Mutating a minibinder against a Paenibacillaceae peptidase A2 domain-containing protein

A phenylalanine on a loop, with a methionine beside it, marks this site on a peptidase A2 domain-containing protein from Paenibacillaceae. Nearby strands offer both nonpolar and charged side chains, and a helix adds a threonine and an aspartate.

The target sequence, possibly one domain of the protein: MRIQIQNGLPIVSMTLKQDQKSIHLTNVLFDTGCAATVFDTDLLSRIGIQIDFMNGKAKRMYGIGGTSEICYEQIIPNLKIDTIQFTSFPIQLGSIQEPYGFDGILGIDFMLRAKLKADFESLQIFYSS

The starting minibinder, 77 residues long: MVKLKVLEKLPEKLSSNTVVLLVEDQNGRREEVPGLVEDGEVHVRVKVDGKVYEFIFPLSSLVGNIVNLEVEATREV

Predicted complex (target, then binder):
Amino acid sequence: MRIQIQNGLPIVSMTLKQDQKSIHLTNVLFDTGCAATVFDTDLLSRIGIQIDFMNGKAKRMYGIGGTSEICYEQIIPNLKIDTIQFTSFPIQLGSIQEPYGFDGILGIDFMLRAKLKADFESLQIFYSS
Amino acid sequence: MVKLKVLEKLPEKLSSNTVVLLVEDQNGRREEVPGLVEDGEVHVRVKVDGKVYEFIFPLSSLVGNIVNLEVEATREV
């Protein structure tokens, strides 16, 4: 995985796969300061990921200065992100592409689960195998 | 019949077709739930006393951000 610096921010690309469908996201913010990983709801709907009105939960996420956003937390079974298969990985779904221009925000939860190593000298991210 | 009060439509959306509503069940429990907007209707699911009910009402019933609408469950899911 390569890091591209866009407007001073680290941007990555990744492929999400659910069942037989995949989507390639090219504008994902790499953010070690974000505790939870978020993807745009409408983008993920293209591969059959829908809001789970039964088993998910609306969560208010707070930022600096007391600002908040609502996201919807749910588990997506058998989600593959690049080379990594997840069996129970909670993600946040939200309307983020319209207001922020990102396809997703890759948070510390994913980085710890995937055991990532980020090298800002070479601008590369390595999955641990 | 199970009833639900729709108190508020929040300004945030979860997707192009999903709004967020503040609701209150017949036991006075409040929560923020997603509402699917489809064909001029809003579809909401709420768990009440261990059972899940679906509530369907016209989108036109959500006038402004503060809503005082009471709806009956359409079905148990």

All structures and binding changes here come from computational prediction, with nothing measured at the bench. A script chooses the mutations, and each candidate is built on the current lead and compared with it.

Candidate 1 mutates binder Gly35 to Arg in the third strand, where the glycine only grazes target Phe53. It is predicted to bind far more weakly than the starting design, which stays the lead. The binder can no longer be placed reliably on the target, so there are no new contacts to read. A long, charged side chain may not fit where there was only a hydrogen.

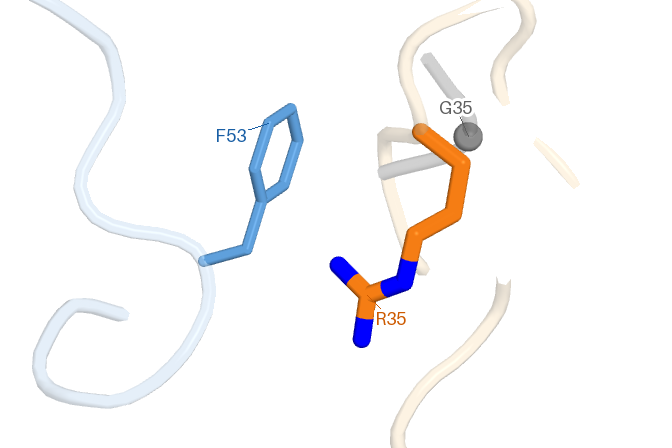
Binder Gly35 to Arg near target Phe53, with the old side chain in gray, the new one in orange and the target in blue. Only one of the repeated predictions is pictured each time, with dashes for its possible hydrogen bonds; the discussion ignores those that don't recur across predictions.

Candidate 2 changes two binder loop residues, Glu12 to Ile and Leu14 to Lys. Glu12 forms a salt bridge with target Arg60 and touches Ile70. Leu14 nestles among target Ile51, Ile70, Cys71 and Tyr72, with a backbone hydrogen bond to Thr41. Predicted binding is far weaker, and the pair is dropped. No dependable pose emerges. Putting a charge among nonpolar neighbours is a plausible cost, though it cannot be separated from removing the glutamate.

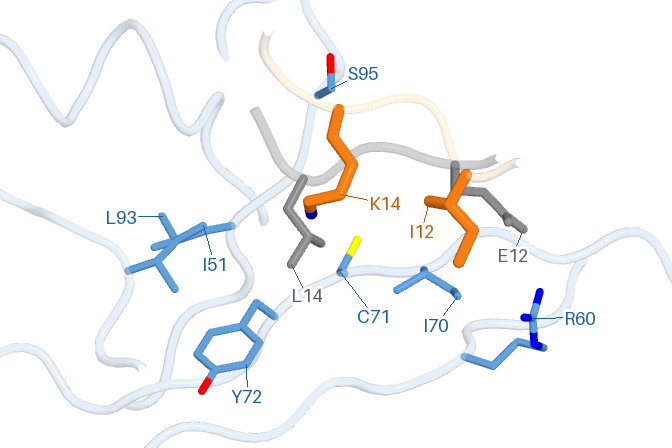
Binder Leu14 to Lys and Glu12 to Ile, laid onto the earlier design's pose, with target Ile51, Arg60, Ile70 and Tyr72.

Candidate 3 takes binder Arg45 to Phe in the fourth strand, where the arginine lies against target Phe53. This design is predicted to bind more tightly and becomes the current lead. Phe45 keeps that contact and reaches target Met54, although binder Leu14 and Thr18 let go of target Ile51. An uncharged aromatic ring probably suits this nonpolar loop better than arginine does.

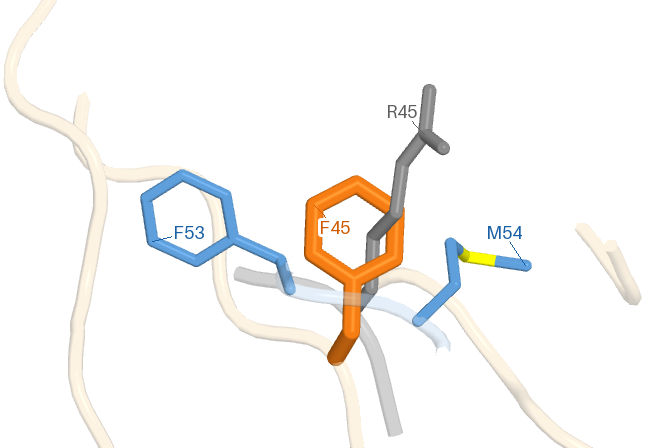
Binder Arg45 to Phe beside target Phe53 and Met54.

Candidate 4 combines Ser16 to Arg in a binder loop with Leu36 to Phe in the third strand. Ser16 hydrogen bonds to target Asp42 through both backbone and side chain, while Leu36 touches target Phe53. The combination is predicted to bind more weakly and is set aside. Arg16 hardly meets Asp42, Phe36 stays on Phe53, and binder Leu14 regains target Ile51. An opposite charge seems a poor substitute for well-placed hydrogen bonds, though the larger ring may also contribute.

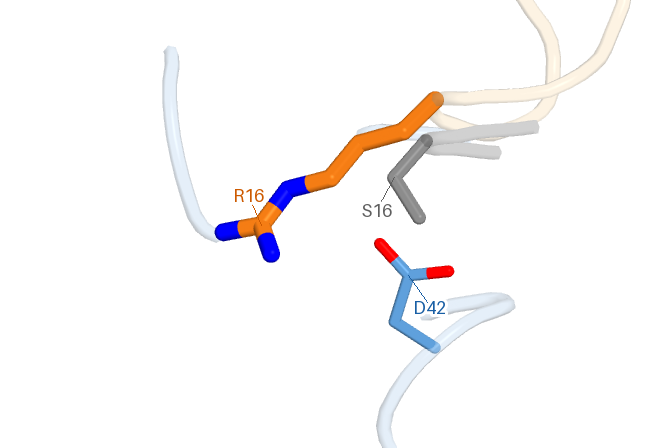
Binder Ser16 to Arg beside target Asp42.

Candidate 5 mutates binder Leu10 to Met in a loop and Val52 to Trp in the fifth strand. Leu10 makes only glancing contact with target Arg60, and Val52 rests on target Met54. The prediction is for tighter binding, so both mutations join Phe45 in the current lead. Met10 reaches target Ile70, Trp52 stays on Met54, and binder Leu14 and Thr18 recover target Ile51. The flexible methionine and the broad indole may each bury more nonpolar surface, but their shares are unresolved.

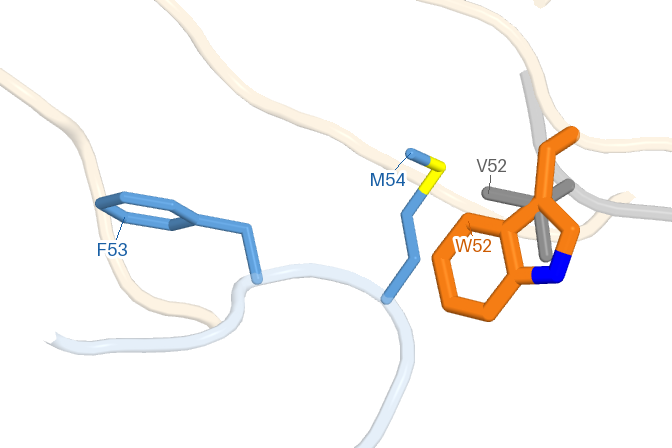
Binder Val52 to Trp with target Phe53 and Met54.

Candidate 6 introduces two acids into the binder, Ser16 to Asp and Val20 to Glu. Ser16 is the hydrogen-bond partner of target Asp42, and Val20, in the second strand, touches target Ile70. Binding is predicted to be much weaker, and neither is kept. The placement of the binder becomes uncertain. Asp16 could repel Asp42, and Glu20 would have to shed water to sit against an isoleucine, so either might be responsible.

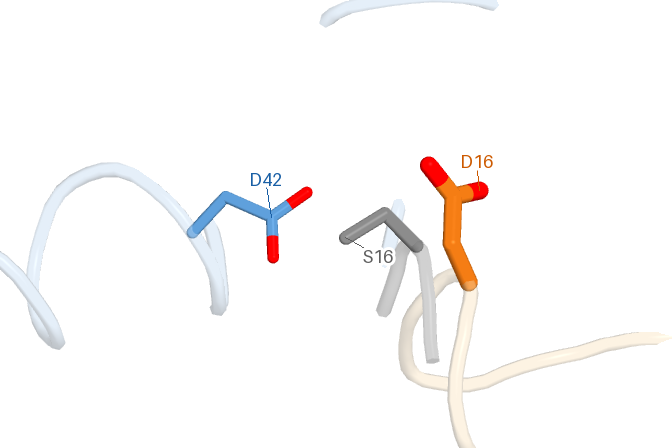
Binder Ser16 to Asp with target Asp42.

Candidate 7 alters the binder's third strand with Glu32 to Tyr and Pro34 to Leu. Glu32 forms a salt bridge with target Arg60, and Pro34 sits against target Phe53 and Tyr72. It is predicted to bind far more weakly, leaving the lead unchanged. Tyr32 touches target Ala58 and Ile70 and hydrogen bonds to Arg60, while Leu34 adds target Ile51. Elsewhere, binder Glu12 trades its salt bridge for a hydrogen bond to the Ile70 backbone, and Leu14 loses target Ile70 and Cys71. The local gains may come at the expense of the neighbouring loop's fit.

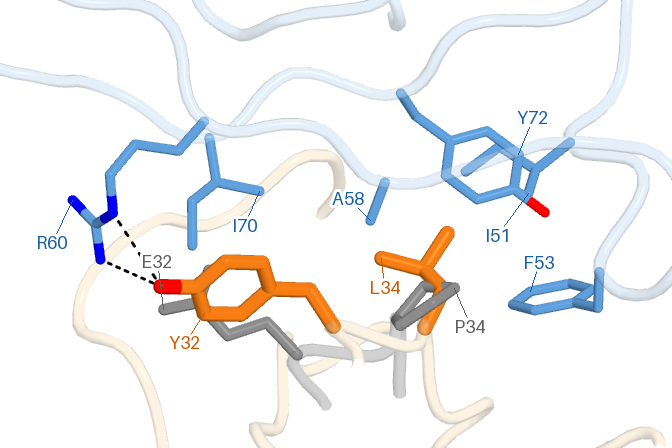
Binder Glu32 to Tyr and Pro34 to Leu among target Ile51, Phe53, Ala58, Arg60, Ile70 and Tyr72.

Candidate 8 changes binder Leu14 to Tyr. In the current lead, this leucine contacts target Ile51, Ile70, Cys71 and Tyr72, and its backbone hydrogen bonds to Thr41 and the Ser95 backbone. The tyrosine version is predicted to bind much more weakly and is discarded. Tyr14 retains all those partners, but binder Met10 loses target Ile70 and binder Thr18 loses target Ile51. The larger ring may nudge its neighbours away, though the contacts explain little of so large a drop.

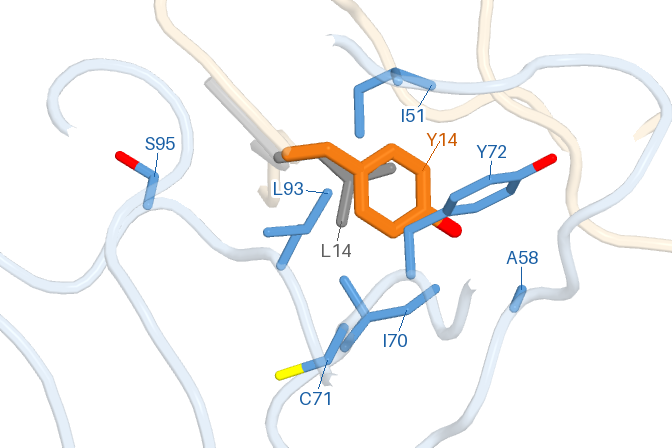
Binder Leu14 to Tyr among target Ile51, Ile70, Cys71, Tyr72 and Ser95.

Candidate 9 pairs binder Ser16 to Gly with Pro34 to Tyr. The serine hydrogen bonds to target Asp42, and the proline meets target Phe53 and Tyr72. Much weaker binding is predicted, and the lead stands. The modelled arrangement is too uncertain to yield contacts. Glycine removes a hydroxyl and may loosen the loop, while tyrosine may crowd the space the proline fills.

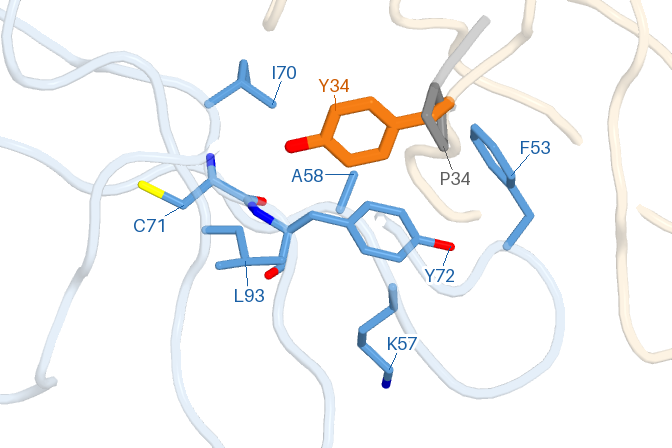
Binder Pro34 to Tyr with target Phe53, Lys57, Ala58, Ile70 and Tyr72.

Candidate 10 mutates binder Glu12 to Ile and Glu32 to Trp. Both glutamates form salt bridges with target Arg60, and Glu12 also touches target Ile70. The result is predicted to bind more weakly and is not carried forward. Ile12 merely brushes target Glu69 and Ser95, as Trp32 does Ala58 and Arg60. Binder Pro34 gains target Ile51, while Leu14 loses Ile70. The likely trouble is that the charge pairs disappear with little packing in return.

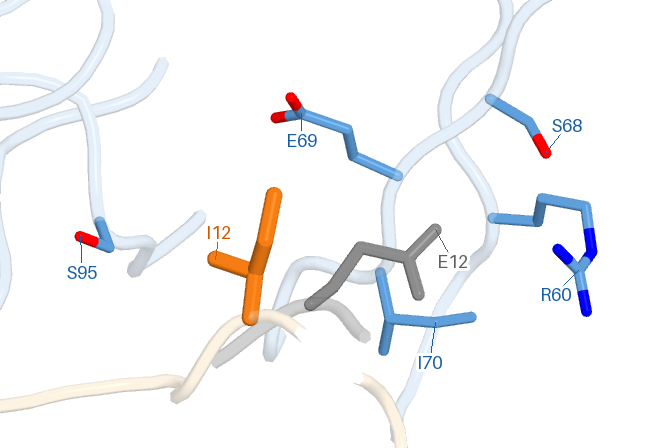
Binder Glu12 to Ile near target Arg60, Glu69, Ile70 and Ser95.

Candidate 11 joins binder Ser15 to Asp with Glu32 to Trp. The loop serine lies against target Thr41, and the glutamate pairs with target Arg60. This one is predicted to bind far more weakly, so it is dropped. The binder adopts a different pose, with Asp15 against target Lys57 and Trp32 against target Phe53. That shift suggests the original fit is disrupted, without showing which mutation drives it.

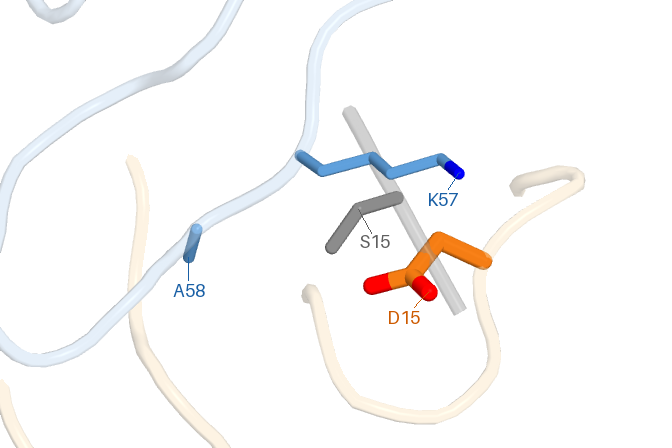
Binder Ser15 to Asp near target Lys57 and Ala58, with the earlier binder laid onto the candidate's pose.

Candidate 12 makes binder Pro34 to Leu on its own, at the position facing target Phe53 and Tyr72. Predicted binding weakens sharply, and the proline stays. Leu34 holds both aromatic contacts and adds target Ile51. However, binder Met10 leaves target Ile70, Ser15 leaves target Thr41, and Leu14 loses its backbone hydrogen bond with target Ser95. Proline's compact ring and constrained backbone may help seat the whole binding face. This mutation alone could account for the outcome of candidate 7.

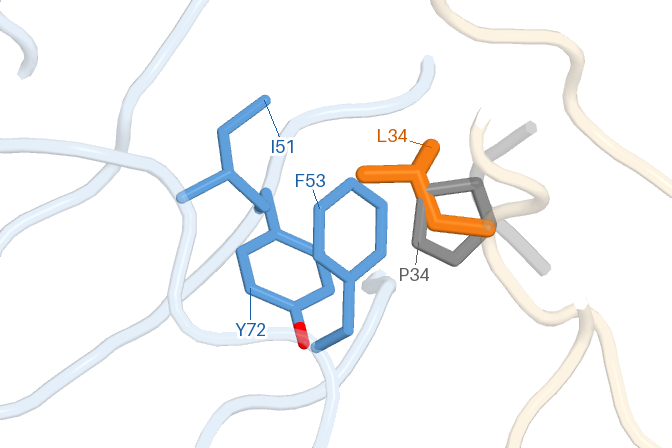
Binder Pro34 to Leu with target Ile51, Phe53 and Tyr72.

Candidate 13 changes binder Thr18 to Gln in the second strand and Trp52 to Leu in the fifth. Thr18 touches target Ile51 and Phe53, and Trp52 lies on target Met54. It is predicted to bind more weakly than the current lead, which remains. Gln18 keeps only Ile51, while Leu52 still meets Met54. Binder Lys47 gains a hydrogen bond to the Met54 backbone, but binder Leu14, Leu36 and Phe45 lose Ile51, Phe53 and Met54 respectively. Looser packing along this target loop is the probable cost.

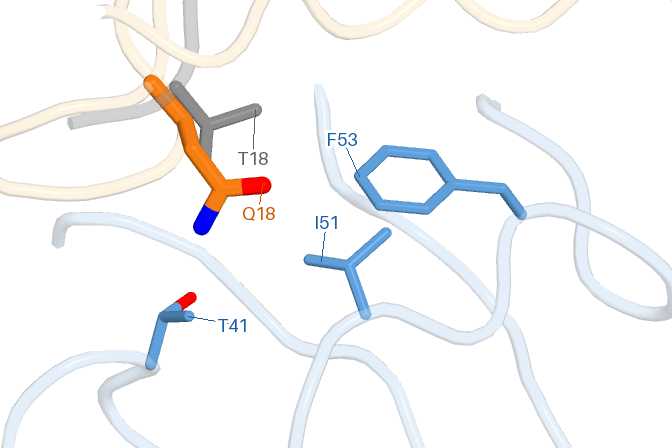
Binder Thr18 to Gln with target Thr41, Ile51 and Phe53.

Candidate 14 takes binder Phe45 to Gln, replacing the ring that spans target Phe53 and Met54. The glutamine design is predicted to bind more weakly, and Phe45 is retained. Gln45 only skims those residues, and binder Glu12 comes close to the like-charged target Glu69. Together with the original arginine, this suggests that position 45 is better served by a nonpolar ring than by a flexible polar chain.

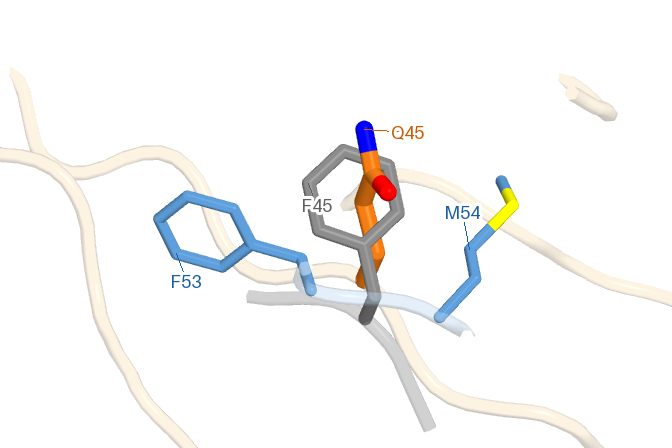
Binder Phe45 to Gln beside target Phe53 and Met54.

Candidate 15 combines binder Glu12 to Val with Trp52 to Asp. Glu12 engages target Arg60 and Ile70, and Trp52 contacts target Met54. Weaker binding is predicted, and neither mutation is adopted. Val12 keeps Ile70 without the salt bridge, Asp52 remains against Met54, and binder Pro34 picks up target Ile51. The lost charge pair may matter, as may placing a small acid against methionine.

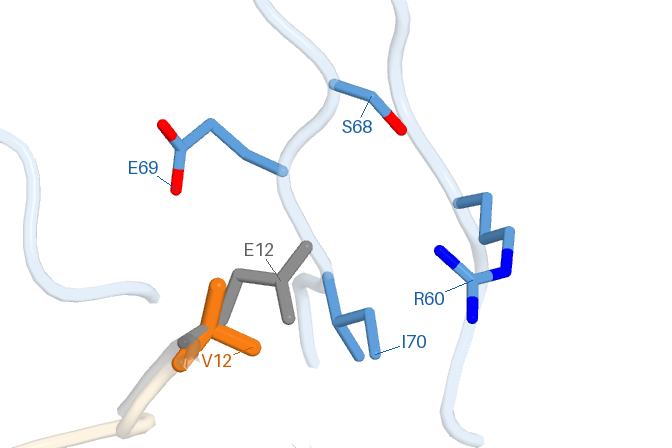
Binder Glu12 to Val near target Arg60, Ser68, Glu69 and Ile70.

Candidate 16 mutates Pro34 to Ala and Leu36 to Pro in the binder's third strand. Both original residues touch target Phe53, and Pro34 also touches target Tyr72. The pair is predicted to bind far more weakly and is left behind. The new residues keep the same partners, yet binder Ser16 loses its hydrogen bonds to target Asp42 and Met10 loses target Ile70. Moving a proline probably reshapes the strand, with effects well beyond the mutated positions.

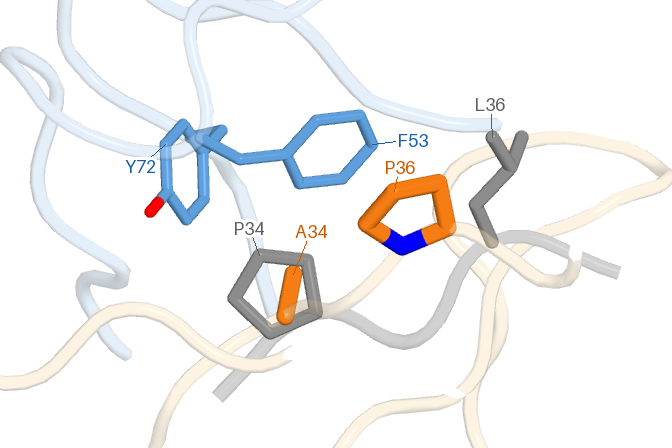
Binder Pro34 to Ala and Leu36 to Pro with target Phe53 and Tyr72.

Candidate 17 changes binder Val20 to Phe and Glu32 to Ile. The valine touches target Ile70, and the glutamate forms its salt bridge with target Arg60. Predicted to bind more tightly, this design becomes the current lead. Phe20 spreads across target Ala58, Ile70, Cys71 and Tyr72, and Ile32 settles against Ala58 and Ile70. Binder Leu14 gives up Ile70 and Cys71, while Glu12 gains a hydrogen bond to the Ile70 backbone and lies against target Glu69 despite their like charges. The broader nonpolar patch appears to outweigh the lost Glu32 salt bridge, though neither mutation is tested alone.

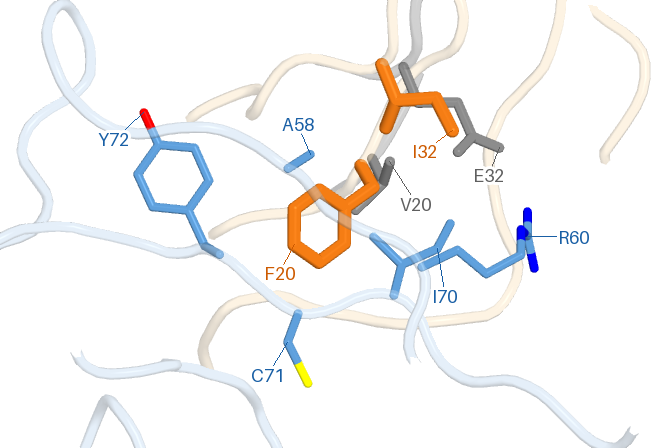
Binder Val20 to Phe and Glu32 to Ile among target Ala58, Arg60, Ile70, Cys71 and Tyr72.

Candidate 17 is the best design overall. It carries Leu10 to Met, Val20 to Phe, Glu32 to Ile, Arg45 to Phe and Val52 to Trp. Its interface is confidently modelled, and it is predicted to bind far more tightly than the starting design.

The final sequence: MVKLKVLEKMPEKLSSNTVFLLVEDQNGRREIVPGLVEDGEVHVFVKVDGKWYEFIFPLSSLVGNIVNLEVEATREV

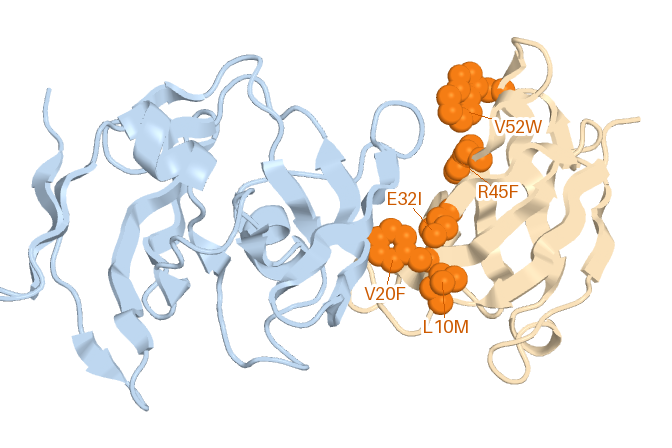
The whole final complex, with the target in pale blue, the binder in pale orange and side chains that differ from the start as orange spheres.

Against this target, the predictions favor nonpolar cover on two patches. The target loop bearing Phe53 and Met54 suits aromatic side chains at binder positions 45 and 52, supported by Leu36, with the clearest evidence for Phe45. The target strands bearing Ala58, Ile70, Cys71 and Tyr72 suit binder Phe20 and Ile32 together, with Met10 also reaching Ile70. The predictions further favor keeping binder Leu14 against target Ile51 and Tyr72, Pro34 against target Phe53 and Tyr72, and Ser16 hydrogen bonded to target Asp42, along with the binder loop's backbone bonds to target Thr41 and Ser95.

The clearest things to avoid in the binder are arginine at 35, tyrosine at 14, leucine at 34 and long polar chains at 45. Paired mutations also argue, less directly, against charges at 14, 15, 20 or 52, tryptophan at 32, proline at 36, and replacing Glu12 or Ser16. Added bulk tends to be favored where it extends nonpolar contact while leaving the binder loop's hydrogen bonds in place.